# Shaping a minibinder for a glycoside hydrolase family 13 protein

The target is a glycoside hydrolase family 13 N-terminal domain-containing protein from Cytophagales.

Target sequence: MNKPLFKKLLLLISLISTVWVLQASQYTSSQQSNYKGYIISGKNIRFVYPSPKPVGQVYVVGNFMGWKKQHPAWKMRYDASKKAYILTVPLNKVKQSSRSFYEFTFLVNNRYVDAVKKAPNVIHCAGYGYRYVIREL

Starting binder sequence: NEDAEMDLEIIVKDKNGKEHTIKERVKNKDIDKTELKILKKYKDLDEETKHELSSKLNEKIFEWKKKLQ

In silico complex, binder last:
């Protein structure tokens, strides 16, 4: 391999690496711009955990369900077309008349995941990290 | 009002089903440090019970801040 060809190969590898970093950064930024972990639509709430591919088992966990780990009713399903884990439930499974504060996160492979810090609905829980807050309830 | 005080009463049930009543009086000026201070005071509770306590503390603090608006 002569030096001119080797330099062209290094430039190509650098450009490919830059594209991958830009694509990953752009994907993350798009997922974070208005992302808040949930979408309320009509009488339902849809929880969304973005993931480019399946990463194992993902659950919704929150104060409205006692922070119980791996509860079958809160197991999410991967949607390849949306590149996200999705769980849609009726709002009345979340809303409680005695509660004015609703917080949650995702449990991925039995580990709590910090809420995306740039999301507009995040609170820092001392000793337990960042959580999403559902504000419309 | 920095000198306003909040009376907290929180009940948590541990992994053995035993109920614990947490009663604390907190000044508004200390509100941002309250969760950590209380969790340290009740450090002997199991981790899942402390997580529930943290969640209920955040709920009370949220309600208090809303009341002062």
């Amino acid at each position: 391999m002569n030096k001119p060809l080797f330099k062209k190969l290094l430039l190509l590898i650098s450009l490919i690496s830059t594209v991958w970093v830009l694509q990953a950064s752009q994907y993350t930024s798009s997922q974070q711009s208005n992302y808040k972990g949930y979408i309320i639509s009509g009488k339902n709430i849809r929880f969304v955990y973005p993931s480019p591919k399946p990463v194992g088992q993902v659950y919704v966990v929150g104060n409205f369900m006692g922070w119980k780990k791996q509860h079958p009713a809160w197991k999410m399903r991967y949607d390849a077309s949306k590149k996200a884990y999705i769980l849609t439930v009726p709002l009345n499974k979340v809303k409680q008349s005695s509660r004015s504060f609703y917080e949650f996160t995702f449990l991925v492979n039995n580990r709590y995941v910090d809420a995306v810090k740039k999301a507009p609905n995040v609170i820092h829980c001392a000793g337990y990290g960042y959580r999403y807050v559902i504000r419309e309830l | 009002n920095e000198d306003a005080e909040m009376d907290l009463e929180i009940i948590v049930k541990d992994k053995n089903g035993k109920e614990h009543t947490i009663k604390e009086r907190v000044k508004n000026k200390d509100i941002d440090k309250t969760e950590l201070k209380i969790l340290k005071k009740y450090k002997d509770l199991d981790e899942e019970t402390k997580h529930e306590l943290s969640s209920k503390l955040n709920e009370k603090i949220f309600e208090w801040k809303k009341k002062l608006q």

All structures and binding outcomes here are computer predictions rather than measurements.

## The second helix beside the target's Phe101

The first variant swaps binder Asp30 to Asn and Asn58 to Asp, and predicted affinity climbs. Position 30, in a loop, makes no lasting target contact in either form. On the second helix, Asp58 keeps the asparagine's contacts with the target's Phe101 and Ile123 and adds Cys125, although it puts a negative charge near the target's Glu103. Elsewhere, binder Glu47 gains a hydrogen bond to the target's Tyr128, and the first helix shifts its contacts around Ala126. Position 58 is the likelier cause, but the effects cannot be separated. Both swaps carry forward.

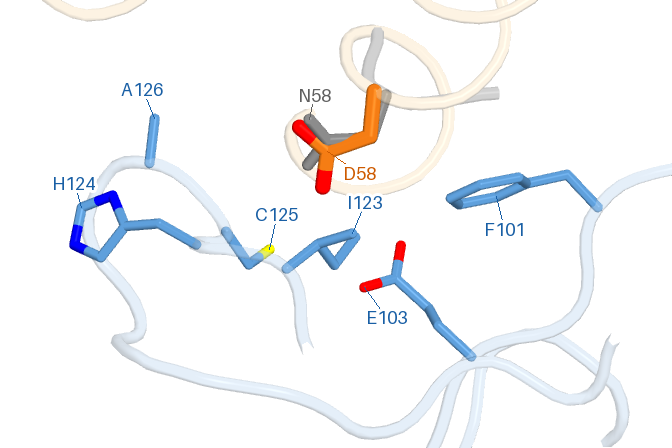
Binder Asn58 to Asp near Phe101, Glu103, Ile123 and Cys125, with the old side chain gray, the new one orange and target residues blue. Here and below, any dashes link polar atoms that lie close in one sampled model; the description keeps to bonds found in a majority of the models.

The Glu63 to Asp variant is modelled as a better binder than the best design so far. Both acids hydrogen-bond to the target's Ser100 from the second helix, and binder Asp58 now also touches the target's Glu103. The shorter side chain may make the same bond while giving up less freedom of movement. Asp63 is kept.

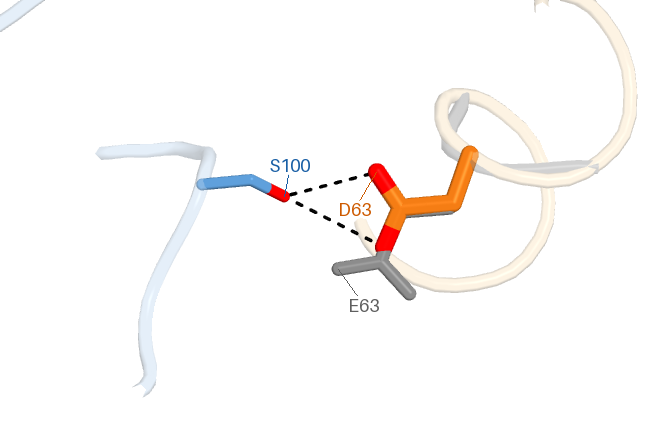
Binder Glu63 to Asp near the target's Ser100, with the old binder laid onto the new pose.

Swapping Phe62 to Tyr leaves predicted affinity about as it is. Either ring rests against the target's Phe101, and tyrosine also reaches Arg135. The shared aromatic contact probably matters more than the added hydroxyl. The binder retains Phe62.

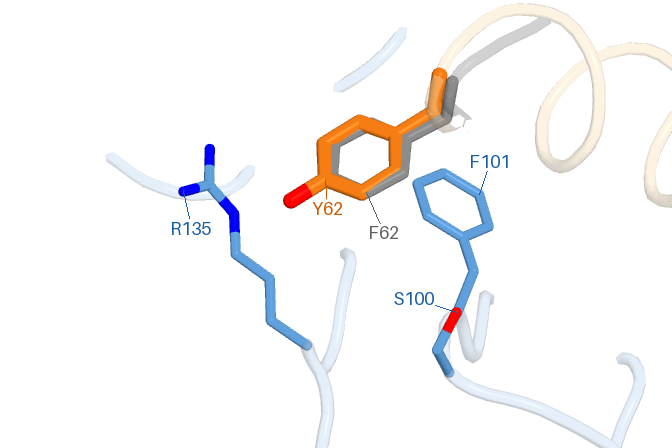
Binder Phe62 to Tyr beside the target's Ser100, Phe101 and Arg135.

## The second helix along the target's Trp67 and Tyr128

Changing Glu48 to Val seems, in the model, to hurt binding. The glutamate lies along the target's Trp67 and Lys68 and hydrogen-bonds to the backbone of Lys69. Valine only grazes Gly66 and Trp67, and binder Glu52 loses its salt bridge to the target's Arg99. A short, nonpolar side chain apparently lacks both the reach and the hydrogen-bond acceptor that suit this lysine-bearing loop. Glu48 stays.

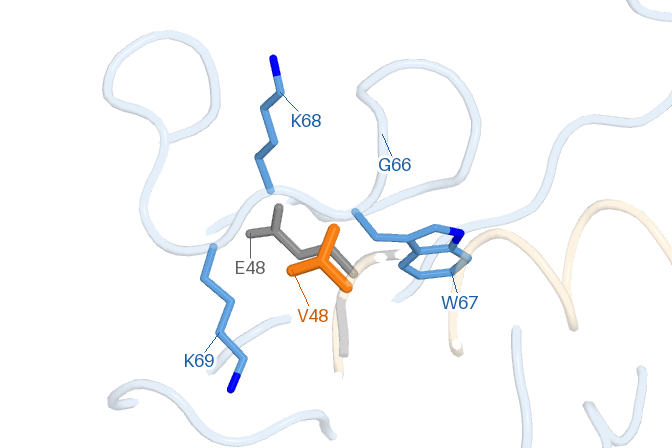
Binder Glu48 to Val beside the target's Gly66, Trp67, Lys68 and Lys69.

With Ser54 to Glu and Asp63 to Gly together, predicted affinity falls sharply. Binder Ser54 had touched the target's Tyr128 and hydrogen-bonded to the backbone of Ala126, while Asp63 bonded to Ser100. The variant cannot be placed reliably on the target, so its contacts are unknown. A long, charged glutamate may fit poorly at 54, and glycine both removes a bonding group and tends to loosen a helix. Either could be responsible, and neither is kept.

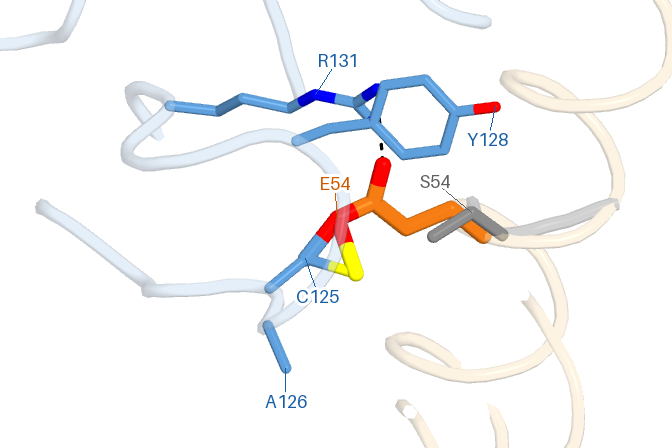
Binder Ser54 to Glu near the target's Cys125, Ala126, Tyr128 and Arg131.

## The binder's loops and N-terminus

The Asn28 to Leu variant is expected to bind about as well as the best design so far. Neither side chain at this loop position stays in touch with the target, so the extra hydrophobic surface presumably has nothing to bury itself against. Asn28 remains.

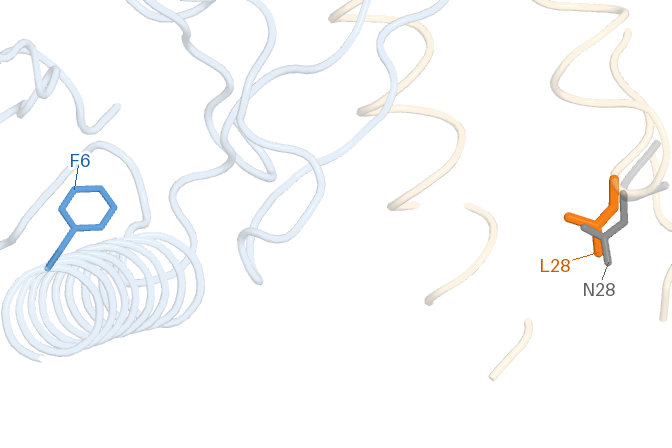
Binder Asn28 to Leu, shown with the target's Phe6.

Swapping Asn1 to Tyr weakens predicted affinity. This terminal residue has no lasting target contact before or after. Farther away, binder Glu48 loses touch with the target's Trp67, and binder Ser55 trades its hydrogen bond to Trp67 for one to Asn63 while still touching the ring. The contacts do not explain how a swap at the terminus causes this, and it is dropped.

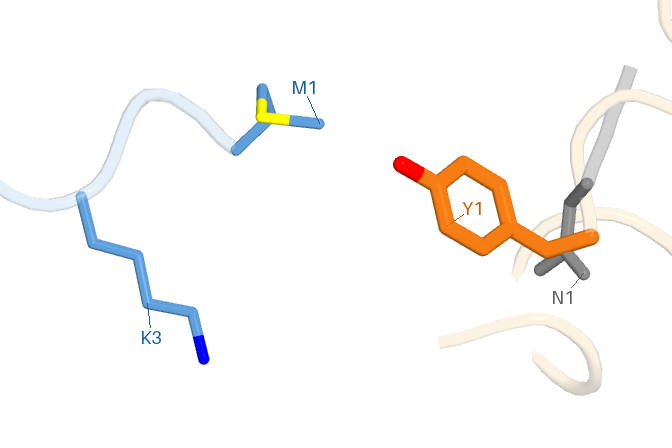
Binder Asn1 to Tyr, shown with the target's Met1 and Lys3.

## Contacts with the target's loops

Combining Leu36 to Phe with Glu59 to Val appears to hurt predicted binding badly. Leu36, on the first helix, had just brushed the target's Gly127. Glu59, on the second, had formed a salt bridge with Arg99, hydrogen-bonded to the backbone of Ser100 and leaned on Phe101. No dependable bound arrangement emerges for the variant. Valine cannot make those polar bonds, and phenylalanine may crowd the target's loop, but their separate costs are unknown. Both are discarded.

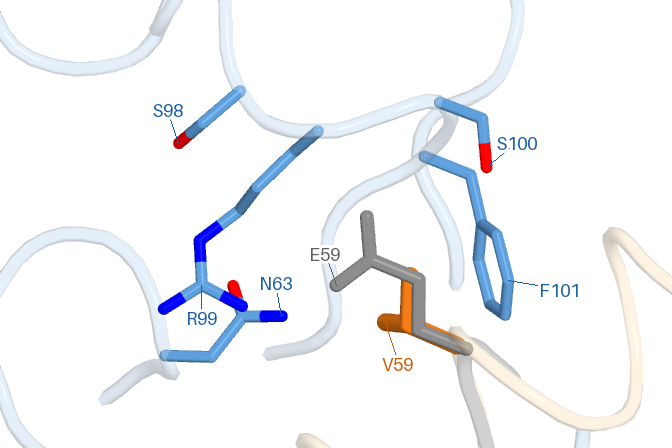
Binder Glu59 to Val near the target's Arg99, Ser100 and Phe101.

When Glu47 is changed to Asp, computed affinity rises. The glutamate hydrogen-bonds to the target's Tyr128 through both side chain and backbone. Aspartate preserves these bonds, settles against that ring, and adds a hydrogen bond to Tyr112 and a salt bridge to Lys69. The charge is unchanged, so the gain probably comes from where the shorter side chain holds it. Asp47 joins the design.

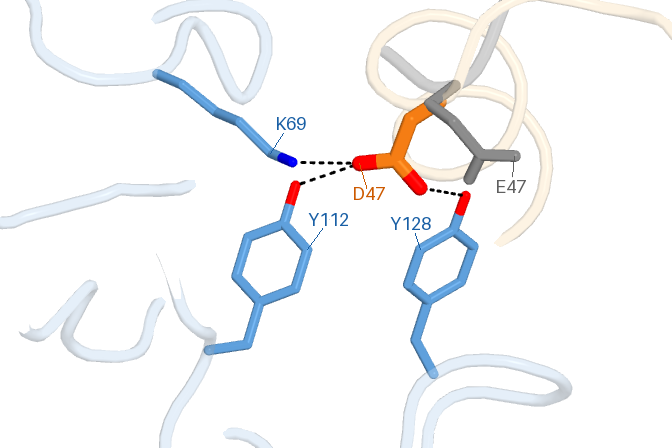
Binder Glu47 to Asp among the target's Lys69, Tyr112 and Tyr128.

The Glu59 to Asp variant is predicted to bind less well than the best design so far. Aspartate still touches the target's Phe101 and hydrogen-bonds to the backbone of Ser100, and it adds a bond to the backbone of Phe101. The salt bridge to Arg99 is gone, however. The same shortening that helps at 47 and 63 may here leave the charge out of reach of its partner. Glu59 is retained.

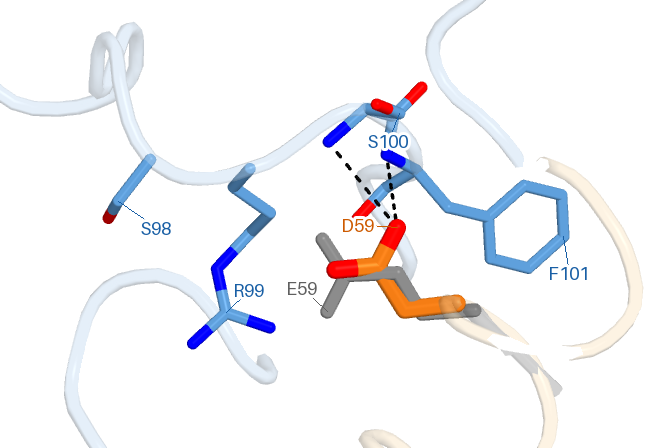
Binder Glu59 to Asp beside the target's Ser98, Arg99, Ser100 and Phe101.

## The middle of the second helix

Swapping Glu52 to Lys improves predicted affinity. The binder gives up this position's salt bridge to the target's Arg99 for a contact with Gly66. Binder Asp47 and His51 also lose hydrogen bonds to the target's tyrosines, while binder Glu35 and Asp58 regain contact with Cys125, and Glu35 bonds again to the backbone of Ala126. The local trade does not explain the gain, which may come from a reseating of the helices. Lys52 carries forward.

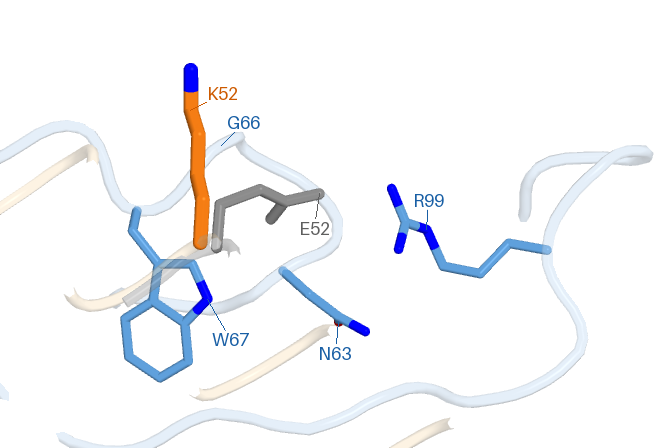
Binder Glu52 to Lys near the target's Gly66, Trp67 and Arg99.

Changing His51 to Met looks helpful for modelled binding. Histidine sits among the target's Trp67, Tyr112 and Tyr128. Methionine keeps these contacts and extends to Arg131, while neighbouring binder Lys52 moves from the target's Gly66 to Trp67. A flexible, sulfur-containing side chain can mould itself to aromatic rings, and it probably fills this site better than a rigid, polar imidazole. Met51 is adopted.

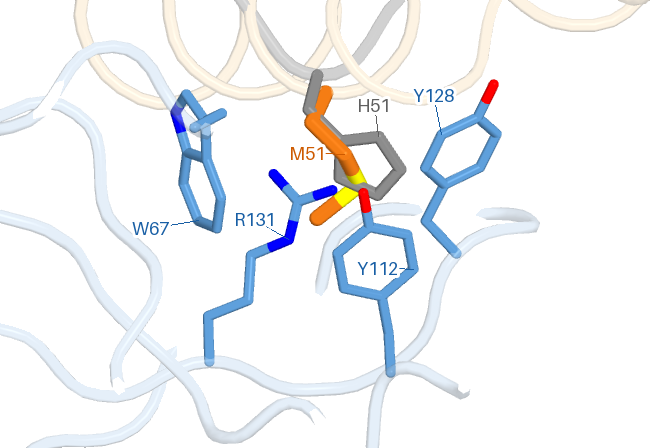
Binder His51 to Met among the target's Trp67, Tyr112, Tyr128 and Arg131.

With Glu9 to Lys and Ser54 to Val together, predicted affinity goes up. Position 9, on the binder's first strand, has no persistent target contact either way. Ser54 had by now been hydrogen-bonding to the target's Arg131 while touching Tyr128. Valine loses that bond but nestles against both Cys125 and Tyr128. Binder Leu39 also reaches the target's Gly127, and Asp58 leaves Cys125. A compact nonpolar group plausibly suits position 54, consistent with the earlier glutamate result, though neither was tested alone. Both swaps are kept.

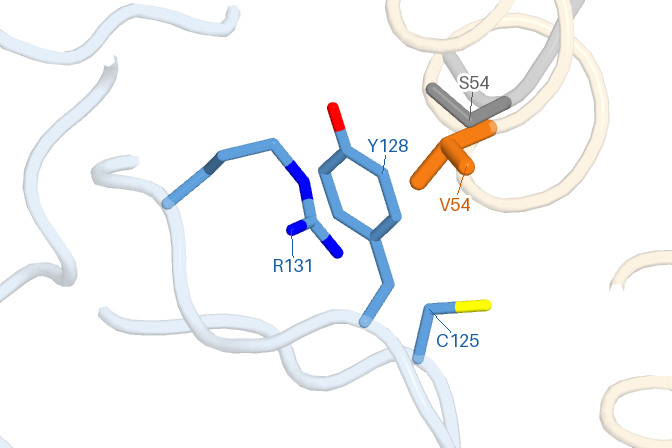
Binder Ser54 to Val beside the target's Cys125, Tyr128 and Arg131.

The Asp58 to Trp variant is modelled as a much poorer binder than the best design so far. Aspartate touches the target's Phe101, Glu103 and Ile123 and now forms a salt bridge with Arg131, which may offset the like charge of Glu103. Tryptophan loses all of these and touches only Cys125. Binder Met51 also loses Arg131, and renewed bonds from binder Glu59 and Asp63 do not compensate. The site seems to need a small polar residue, so Asp58 stays.

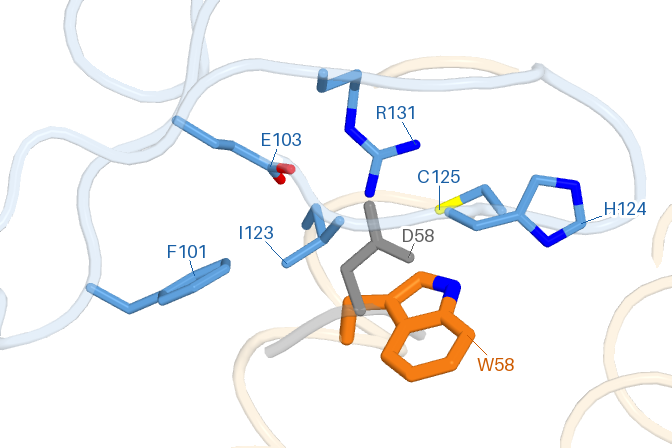
Binder Asp58 to Trp near the target's Phe101, Glu103, Ile123, Cys125 and Arg131.

## The first helix beside the target's Ala126

Swapping Asp32 to Asn makes little difference to expected affinity. Both side chains lie against the target's Ala126. They are nearly the same shape, and alanine offers no charged partner, so the charge probably counts for little here. The binder keeps Asp32.

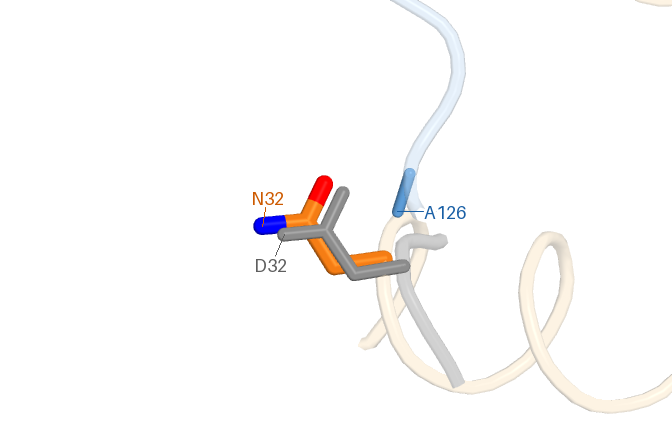
Binder Asp32 to Asn beside the target's Ala126.

Changing Glu35 to Phe seems to do serious harm to predicted binding. Both residues touch the target's Cys125, but the ring cannot make glutamate's hydrogen bond to the backbone of Ala126. Binder Asp32, Leu39 and Met51 also lose contact with the target's Ala126, Gly127 and Tyr128, respectively, although binder Asp63 regains its bond to Ser100. This suggests that Glu35 helps seat the binder against the whole loop, and it is retained.

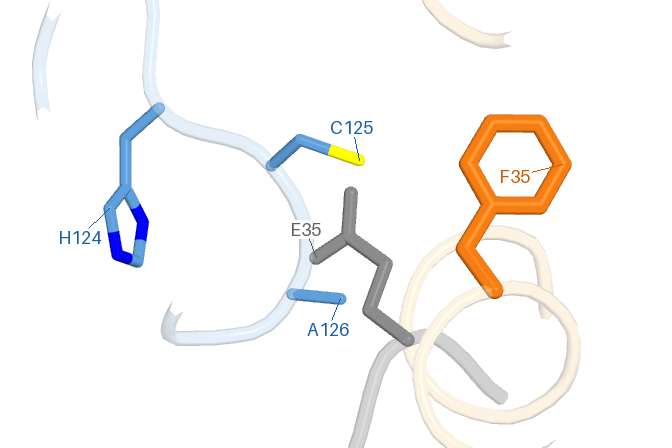
Binder Glu35 to Phe beside the target's His124, Cys125 and Ala126.

When Leu36 to Tyr is paired with Ser55 to Ala, computed affinity drops steeply. Leu36 had rested on the target's Ala126, and Ser55, on the second helix, had hydrogen-bonded to Trp67 and Glu103. The variant has no trustworthy placement on the target. Alanine lacks the hydroxyl for those bonds, and tyrosine may be too bulky, as phenylalanine may have been earlier. Neither swap can be blamed alone, and neither is kept.

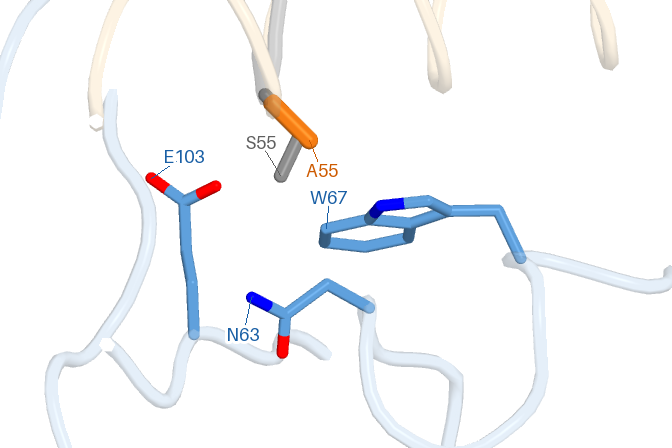
Binder Ser55 to Ala near the target's Asn63, Trp67 and Glu103, with the variant laid onto the earlier design's pose.

## The whole interface

The best design overall carries Glu9 to Lys, Asp30 to Asn, Glu47 to Asp, His51 to Met, Glu52 to Lys, Ser54 to Val, Asn58 to Asp and Glu63 to Asp. It is predicted to bind far better than the starting design, with a confidently modelled interface.

Final binder sequence: NEDAEMDLKIIVKDKNGKEHTIKERVKNKNIDKTELKILKKYKDLDDETKMKLVSKLDEKIFDWKKKLQ

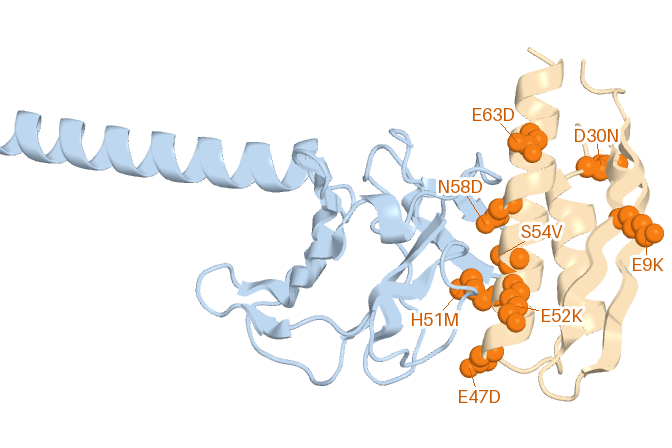
The final complex, with the target pale blue, the binder pale orange and the side chains that differ from the start as orange spheres.

The predictions favor a second helix that lays nonpolar side chains against the target's aromatic residues: flexible Met51 among Trp67, Tyr112 and Tyr128, compact Val54 against Cys125 and Tyr128, and a ring at 62 beside Phe101. Around these, they favor polar residues of particular lengths. Short Asp47 and Asp58 pair with the target's Lys69 and Arg131, longer glutamates suit 48 and 59, and Ser55 bonds to Trp67 and Glu103. Lysine at 52 and aspartate at 63 are also preferred, for less clear reasons. On the first helix, Glu35 bonds to the target's Ala126 backbone, while Leu36 and Leu39 cover the loop from Ala126 to Tyr128.

The predictions argue against bulky rings at binder positions 35 and 58, valine at 48, a shorter acid at 59 and tyrosine at the N-terminus. Aromatics at 36, glutamate at 54, alanine at 55, valine at 59 and glycine at 63 also call for caution, although each was tested only alongside another swap.